The starting design is an 85-residue minibinder against a gene transfer agent protein from Sphingomonas. It lays its third strand alongside a strand of the target, extending the sheet, and rests its second helix against a neighbouring target helix and loop. All structures here are computed, and every gain, loss or lack of change is likewise a prediction, not a measurement.

Target sequence: MSGGGSDPATALQAALVAAVGTVVTTFDAPPVRAALPHAVVEDAVLARWGGAGIDGREGRVRIMLHDAGERPVRLRTLAAQVEEAIAALSGAIDGGWRVVALRLVRTRIVKSGGGDRWAATGEFAVKIYREI

Starting binder: GPVEVDLRYDDVPGLTDEELAALVRRRWAEARRRTGSRDSRAEVVLDLGDGKEFSYVFDAEDDSDVLAAVELMSAAARREARRRQ

Computed backbone of the complex, before any changes:
Amino acid sequence: MSGGGSDPATALQAALVAAVGTVVTTFDAPPVRAALPHAVVEDAVLARWGGAGIDGREGRVRIMLHDAGERPVRLRTLAAQVEEAIAALSGAIDGGWRVVALRLVRTRIVKSGGGDRWAATGEFAVKIYREI
Amino acid sequence: GPVEVDLRYDDVPGLTDEELAALVRRRWAEARRRTGSRDSRAEVVLDLGDGKEFSYVFDAEDDSDVLAAVELMSAAARREARRRQ
Repeated sequence: MSGGGSDPATALQAALVAAVGTVVTTFDAPPVRAALPHAVVEDAVLARWGGAGIDGREGRVRIMLHDAGERPVRLRTLAAQVEEAIAALSGAIDGGWRVVALRLVRTRIVKSGGGDRWAATGEFAVKIYREI
Repeated sequence: GPVEVDLRYDDVPGLTDEELAALVRRRWAEARRRTGSRDSRAEVVLDLGDGKEFSYVFDAEDDSDVLAAVELMSAAARREARRRQ
């Protein structure tokens, strides 16, 4: 439970949910029923990074945006706002972890649900660290 | 799966929406012929530079989907151009 300052992926997810939540209703797991638009922050996939005196992690995290409409105008606007909110995220997060880099590297948009549902997946490259 | 069409963001600003749509359809048709695919879908992949990309999957035979693809590519390219200023 106390995880020694939290799991780094959990700390990162919490920070992302908070940041994206300033833009749109945001969940940390796919909801059973949710109004559109909304976002889901997926669990980060992190590997060890760093050297002596630094406990670091690097990897990828995905943010999924869901919307509906005939055209993807709102989805596009939300994706831009989410990217900006995440880019502004820096410094300390839970568990003594600190965000060093958090950058959008891929956006993929798919139209589904019989033609009026939209999903945009933003994949972000991340580096975080903790001093010990 | 969808037939891939690759573009760079700096190829986009010099084109009208009609020219971009025509370019996308032409490259999709060429790629479809080259690969022998029977899939009507395309995935446009727009290289934004610095290891960043945007993609959109759409039905290349549906005019409204092609127009949505043009809108999305133009917006992504313009946003990237402003970011670099």

Along the strand, binder residues Glu53, Ser55 and Val57 make backbone hydrogen bonds to the target's Val105, Thr107 and Ile109. On the binder's helix, Leu72 nestles against target Pro72, Arg76 and Ile109. Salt bridges surround these contacts, including that from binder Arg79 to target Glu83.

## Mutant 1: E53L

Replacing Glu53 in the binder's third strand with leucine leaves the ranking about the same. The salt bridge to target Arg106 disappears, but leucine still lies against that arginine and keeps the backbone bonds to target Val105 and Thr107, which may be enough here. Elsewhere, binder Lys52 and Glu71 lose contact with target Val105 and Arg76, respectively. The replacement is not kept.

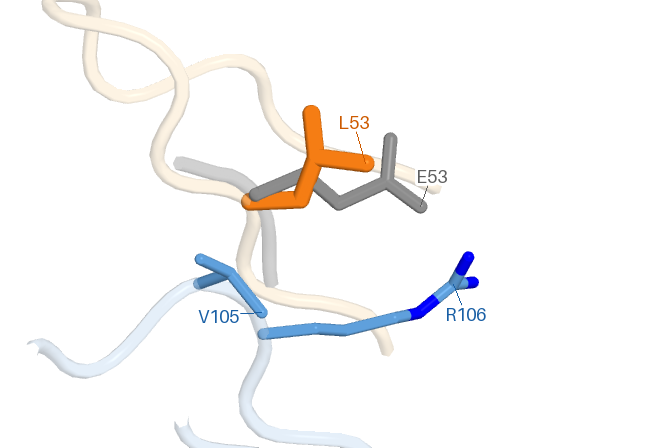
E53L beside target Val105 and Arg106, with the old side chain gray, the new one orange and target residues blue. In every panel, a dashed line is a polar contact in that particular model; only those that persist from model to model count as bonds in the text.

## Mutant 2: E71K

With lysine at position 71 of the binder's second helix, the mutant scores below the start. Glu71 forms salt bridges with target Arg71 and Arg76, whereas the mutant cannot be placed reliably on the target. A positive side chain is probably unwelcome beside these arginines.

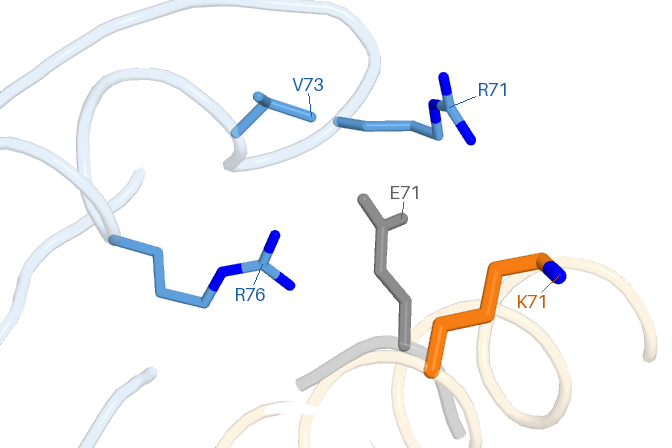
E71K with target Arg71, Val73 and Arg76.

## Mutant 3: E53Y

Tyrosine at binder position 53 is expected to reduce affinity relative to the start. It cannot reproduce glutamate's salt bridge to target Arg106, but neither can leucine, which is tolerated in this same design. The mutant's position on the target is uncertain, so the contacts leave the difference unexplained.

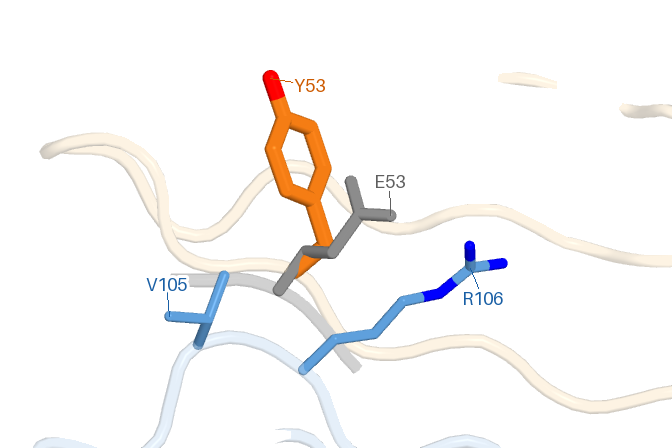
E53Y near target Val105 and Arg106.

## Mutant 4: E71D

Shortening binder Glu71 to aspartate gives a design about level with the start. The salt bridges to target Arg71 and Arg76 give way to a glancing contact with Arg71. Set beside the lysine result, this suggests that a negative charge in the neighbourhood matters more than an exact pairing. Glu71 stays.

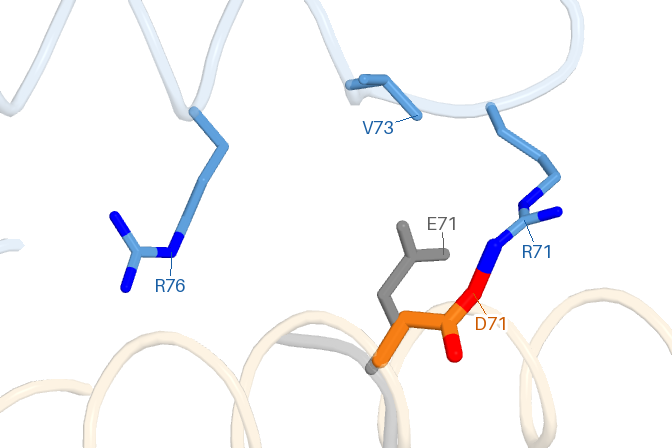
E71D beside target Arg71, Val73 and Arg76.

## Mutant 5: E71H

Histidine at binder position 71 ranks far lower than the starting glutamate. A mostly neutral ring replaces the acid that pairs with target Arg71 and Arg76, and no dependable model of the complex emerges. Losing the negative charge may contribute, though it does not explain why histidine costs more than lysine.

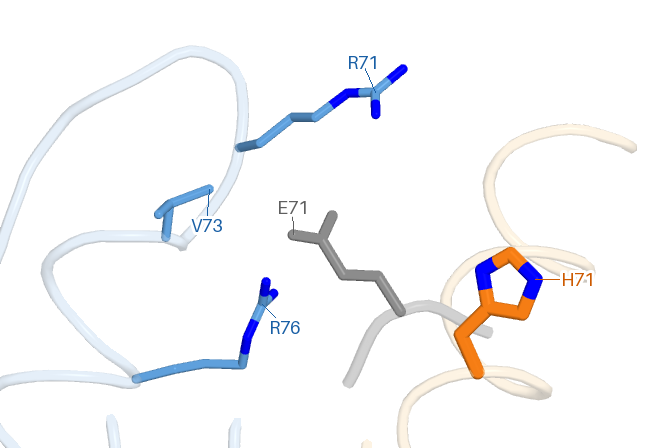
E71H and target Arg71, Val73 and Arg76.

## Mutant 6: S55E

Glutamate in place of Ser55, midway along the binder's pairing strand, is expected to enhance affinity over the start. Serine offers only backbone hydrogen bonds to target Thr107 and Ile109. Glutamate keeps them, adds salt bridges to target Arg106 and Arg108, and lies along Arg108. Alternate residues of a strand point the same way, so a long side chain can reach both arginines, a likely source of the gain.

Other contacts shift. Binder Val57 gains a backbone bond to target Lys111, binder Ala68 meets target Pro72, and binder Phe54 trades target Ile109 for Leu104. Binder Glu53 and Tyr56 lose their packing against target Arg106 and Trp118, respectively. S55E is carried forward.

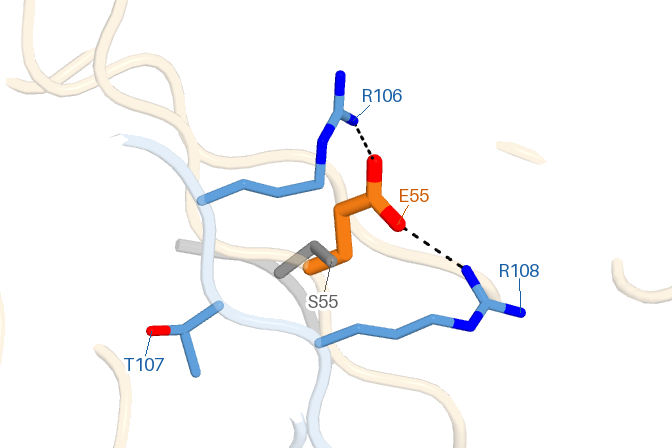
S55E with target Arg106, Thr107 and Arg108.

## Mutant 7: E53L with Glu55 present

Leucine at binder position 53 now scores far below the best design so far. It removes the salt bridge to target Arg106, and the mutant finds no convincing placement. The contacts do not show why the same loss is tolerated in the starting design. A replacement that is neutral in one sequence needs testing again in another.

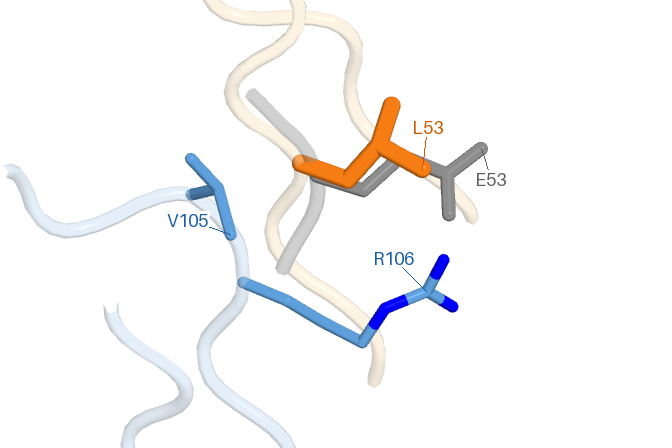
E53L next to target Val105 and Arg106.

## Mutant 8: E55N

Changing binder Glu55 to asparagine is expected to reduce affinity sharply. Glutamate pairs with target Arg106 and Arg108, while the asparagine complex is too uncertain to read. The new side chain is both shorter and uncharged, so this mutant alone cannot separate reach from charge. Glu55 is retained.

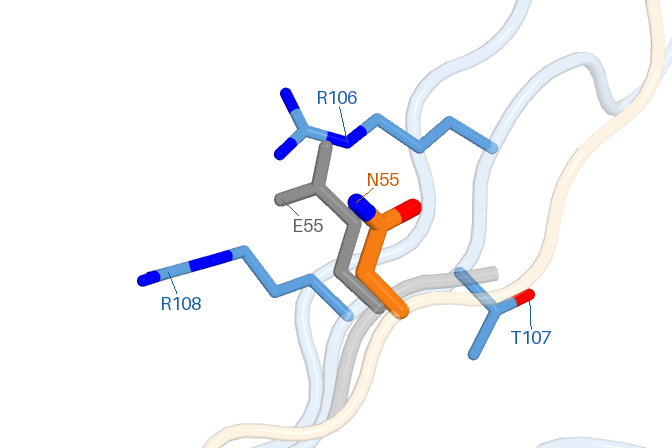
E55N near target Arg106, Thr107 and Arg108.

## Mutant 9: Y56V

Valine in place of Tyr56 on the binder's strand scores far above the best design so far. Tyrosine rests against target Ile109, which valine only grazes, while binder Phe54 returns from target Leu104 to Ile109. Since the residue's own contact shrinks, the benefit is probably indirect: valine is beta-branched and favours strand geometry, and its small size may let its neighbours settle. Y56V joins S55E in the best design so far.

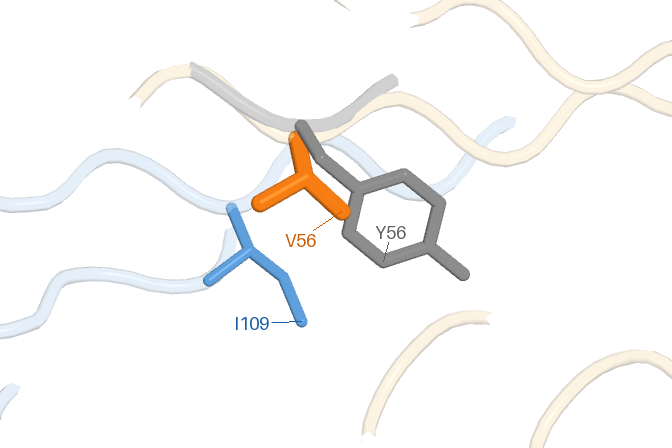
Y56V beside target Ile109.

## Mutant 10: E53W

Tryptophan at binder position 53 makes no appreciable difference to the ranking. In the design carrying Val56, Glu53 supplies only backbone bonds to target Val105 and Thr107, so there is no steady salt bridge to lose. Tryptophan preserves those bonds and leans on target Arg106 without evident benefit. It is not adopted.

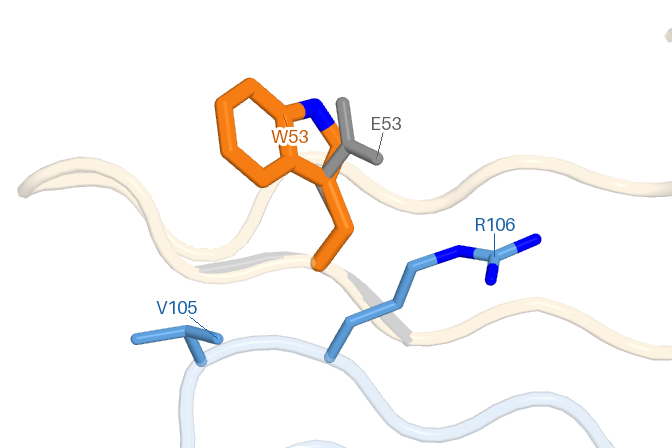
E53W with target Val105 and Arg106.

## Mutant 11: F58K

When lysine replaces Phe58 in the binder's third strand, the mutant ranks far lower than the best design so far. Phe58 has no persistent contact with the target, yet the lysine mutant cannot be positioned with confidence. The ring may support the binder's own fold, although the interface contacts cannot establish this.

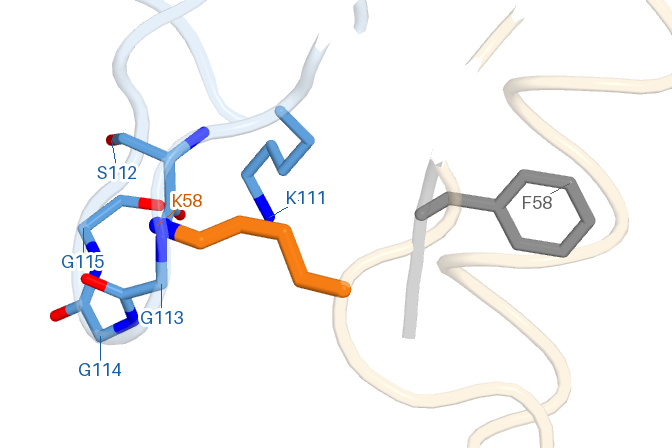
F58K laid onto the earlier design's pose, with target Lys111, Ser112 and Gly113 to Gly115.

## Mutant 12: E71K with Glu55 and Val56 present

Lysine at binder position 71 scores below the best design so far. Glutamate's salt bridge to target Arg71 is lost, and lysine merely brushes target Arg76. The agreement with the earlier lysine mutant strengthens the inference that this basic patch prefers an acidic partner.

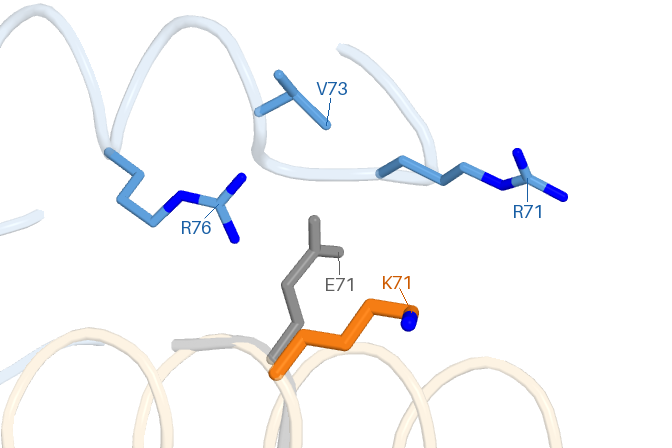
E71K near target Arg71, Val73 and Arg76.

## Mutant 13: F58Q

Glutamine at binder position 58 is expected to reduce affinity greatly. Neither the old nor the new residue touches the target steadily, and the closer packing of binder Val56 on target Ile109 does not explain the drop. Because a neutral polar residue is costly just as lysine is, loss of the hydrophobic ring seems a likelier cause than added charge. Phe58 stays.

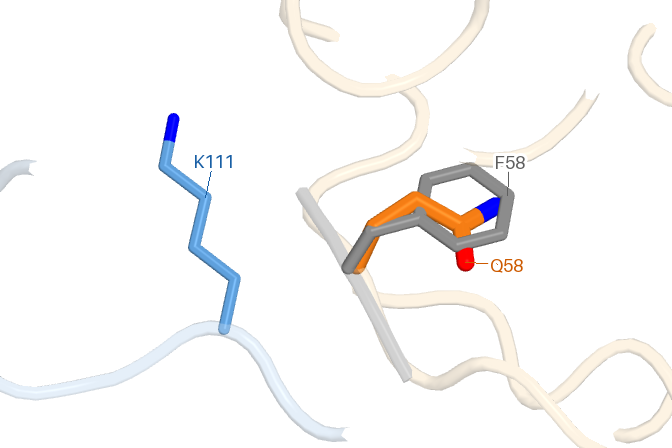
F58Q and target Lys111.

## Mutant 14: E55Q

With glutamine at binder position 55, the mutant ranks alongside the best design so far. The salt bridges go, but glutamine lies against target Arg106 and Arg108 and keeps the backbone bonds to Thr107 and Ile109. Glutamine matches glutamate in length, whereas serine and asparagine are shorter, so reach may matter more than charge. That inference is tentative, because the shorter residues are tested only with binder Tyr56 present. Glu55 is kept.

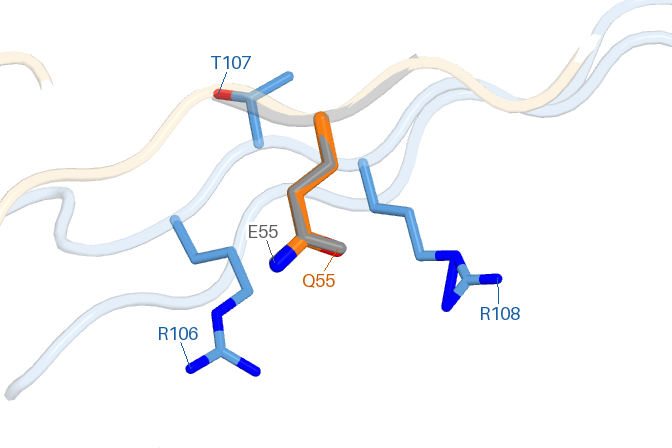
E55Q beside target Arg106, Thr107 and Arg108.

## Mutant 15: V56L

Enlarging binder Val56 to leucine ranks lower than the best design so far. Leucine presses against target Ile109, as tyrosine does, where valine hardly reaches it. Fuller contact is therefore no advantage in itself, and the series suggests that this position prefers a compact, beta-branched side chain.

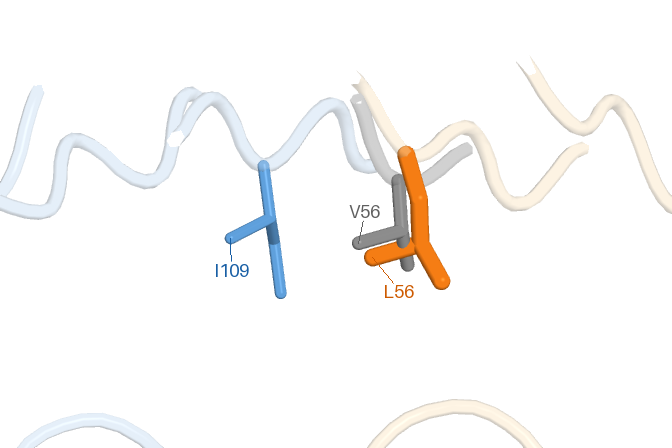
V56L with target Ile109.

## Mutant 16: F54I

Isoleucine in place of Phe54 on the binder's strand leaves predicted affinity essentially unchanged. It keeps the contact with target Thr107 but gives up Ile109, and binder Lys52 leaves target Leu104. Meanwhile binder Val56, Leu72 and Arg79 gain packing with target Ile109, Leu75 and Ala79, respectively. These shifts may offset one another, and Phe54 remains.

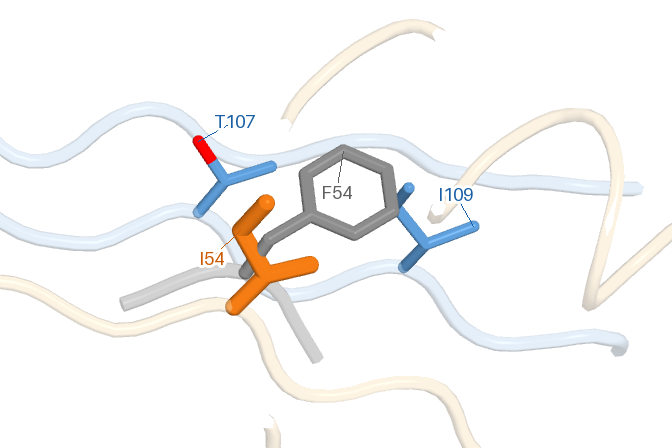
F54I near target Thr107 and Ile109.

## Mutant 17: D65L

Replacing Asp65 in the binder's second helix with leucine scores about the same as the best design so far. Aspartate both touches target Lys111 and forms a salt bridge with it. Leucine keeps the packing and also reaches target Trp118, so hydrophobic contact may compensate for the lost charge pair. The replacement is not carried forward.

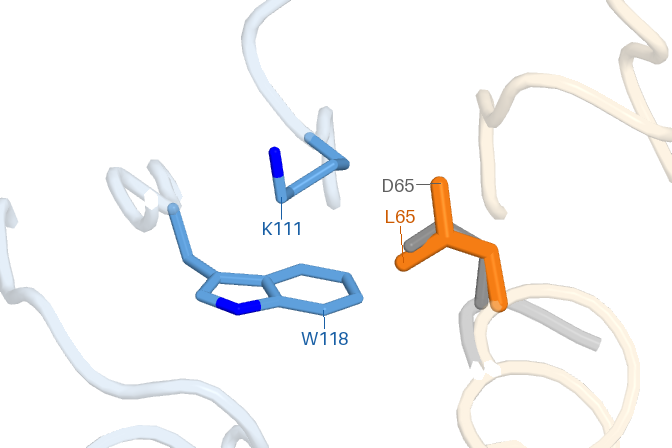
D65L with target Lys111 and Trp118.

## Mutant 18: E53S

Serine at binder position 53 is expected to have little effect on affinity. The backbone bonds to target Val105 and Thr107 persist. With both serine and tryptophan tolerated in this design, the position appears to contribute mainly through its backbone. Glu53 is left in place.

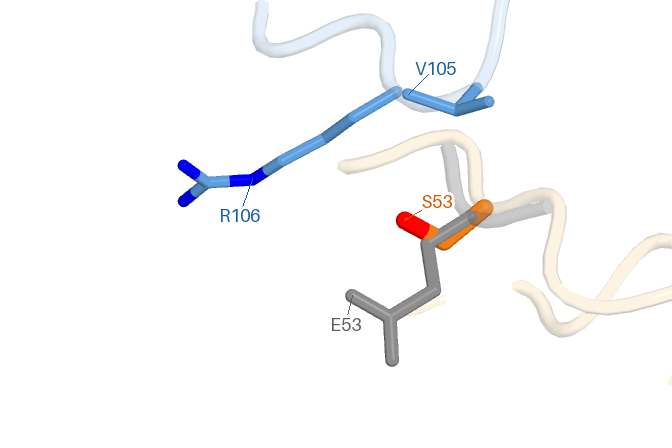
E53S beside target Val105 and Arg106.

## The final design and what the target wants

The best design overall is mutant 9, which carries S55E and Y56V. It ranks far higher than the start, and its interface is predicted with confidence.

Final binder: GPVEVDLRYDDVPGLTDEELAALVRRRWAEARRRTGSRDSRAEVVLDLGDGKEFEVVFDAEDDSDVLAAVELMSAAARREARRRQ

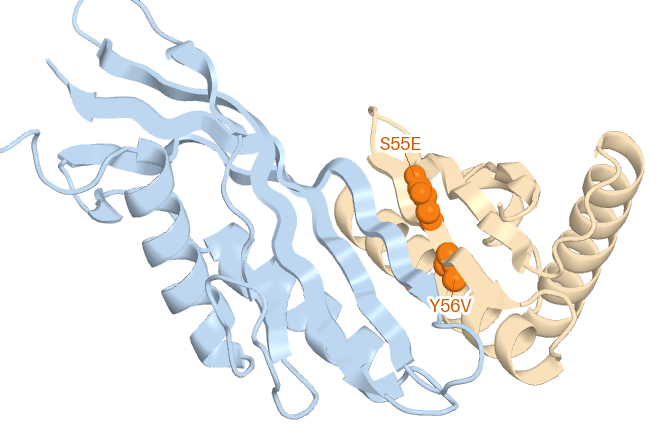
The whole final complex, with the target pale blue, the binder pale orange and the side chains changed by S55E and Y56V as orange spheres.

The predictions favour a binder strand that pairs through the backbone of positions 53, 55 and 57 with the target strand from Val105 to Lys111. Binder position 55 does best with a long polar side chain, glutamate or glutamine, that reaches target Arg106 and Arg108. Position 56 prefers compact valine, and position 54 accepts hydrophobic phenylalanine or isoleucine against target Thr107. Position 58 favours phenylalanine despite having no steady target contact.

On the binder's helix, the models favour an acid at position 71, near target Arg71 and Arg76, and accept aspartate or leucine at 65, beside target Lys111. Binder Leu72 sits among target Pro72, Arg76, Ile109 and Trp118, while binder Glu43 and Arg79 pair with target Arg108 and Glu83, respectively, although no mutant tests these positions.

The predictions argue against lysine or histidine at binder position 71, short side chains at 55, tyrosine or leucine at 56, and lysine or glutamine at 58. Position 53 calls for care: it accepts serine or tryptophan in the final design, but tyrosine and leucine each carry a cost in one of the earlier sequences.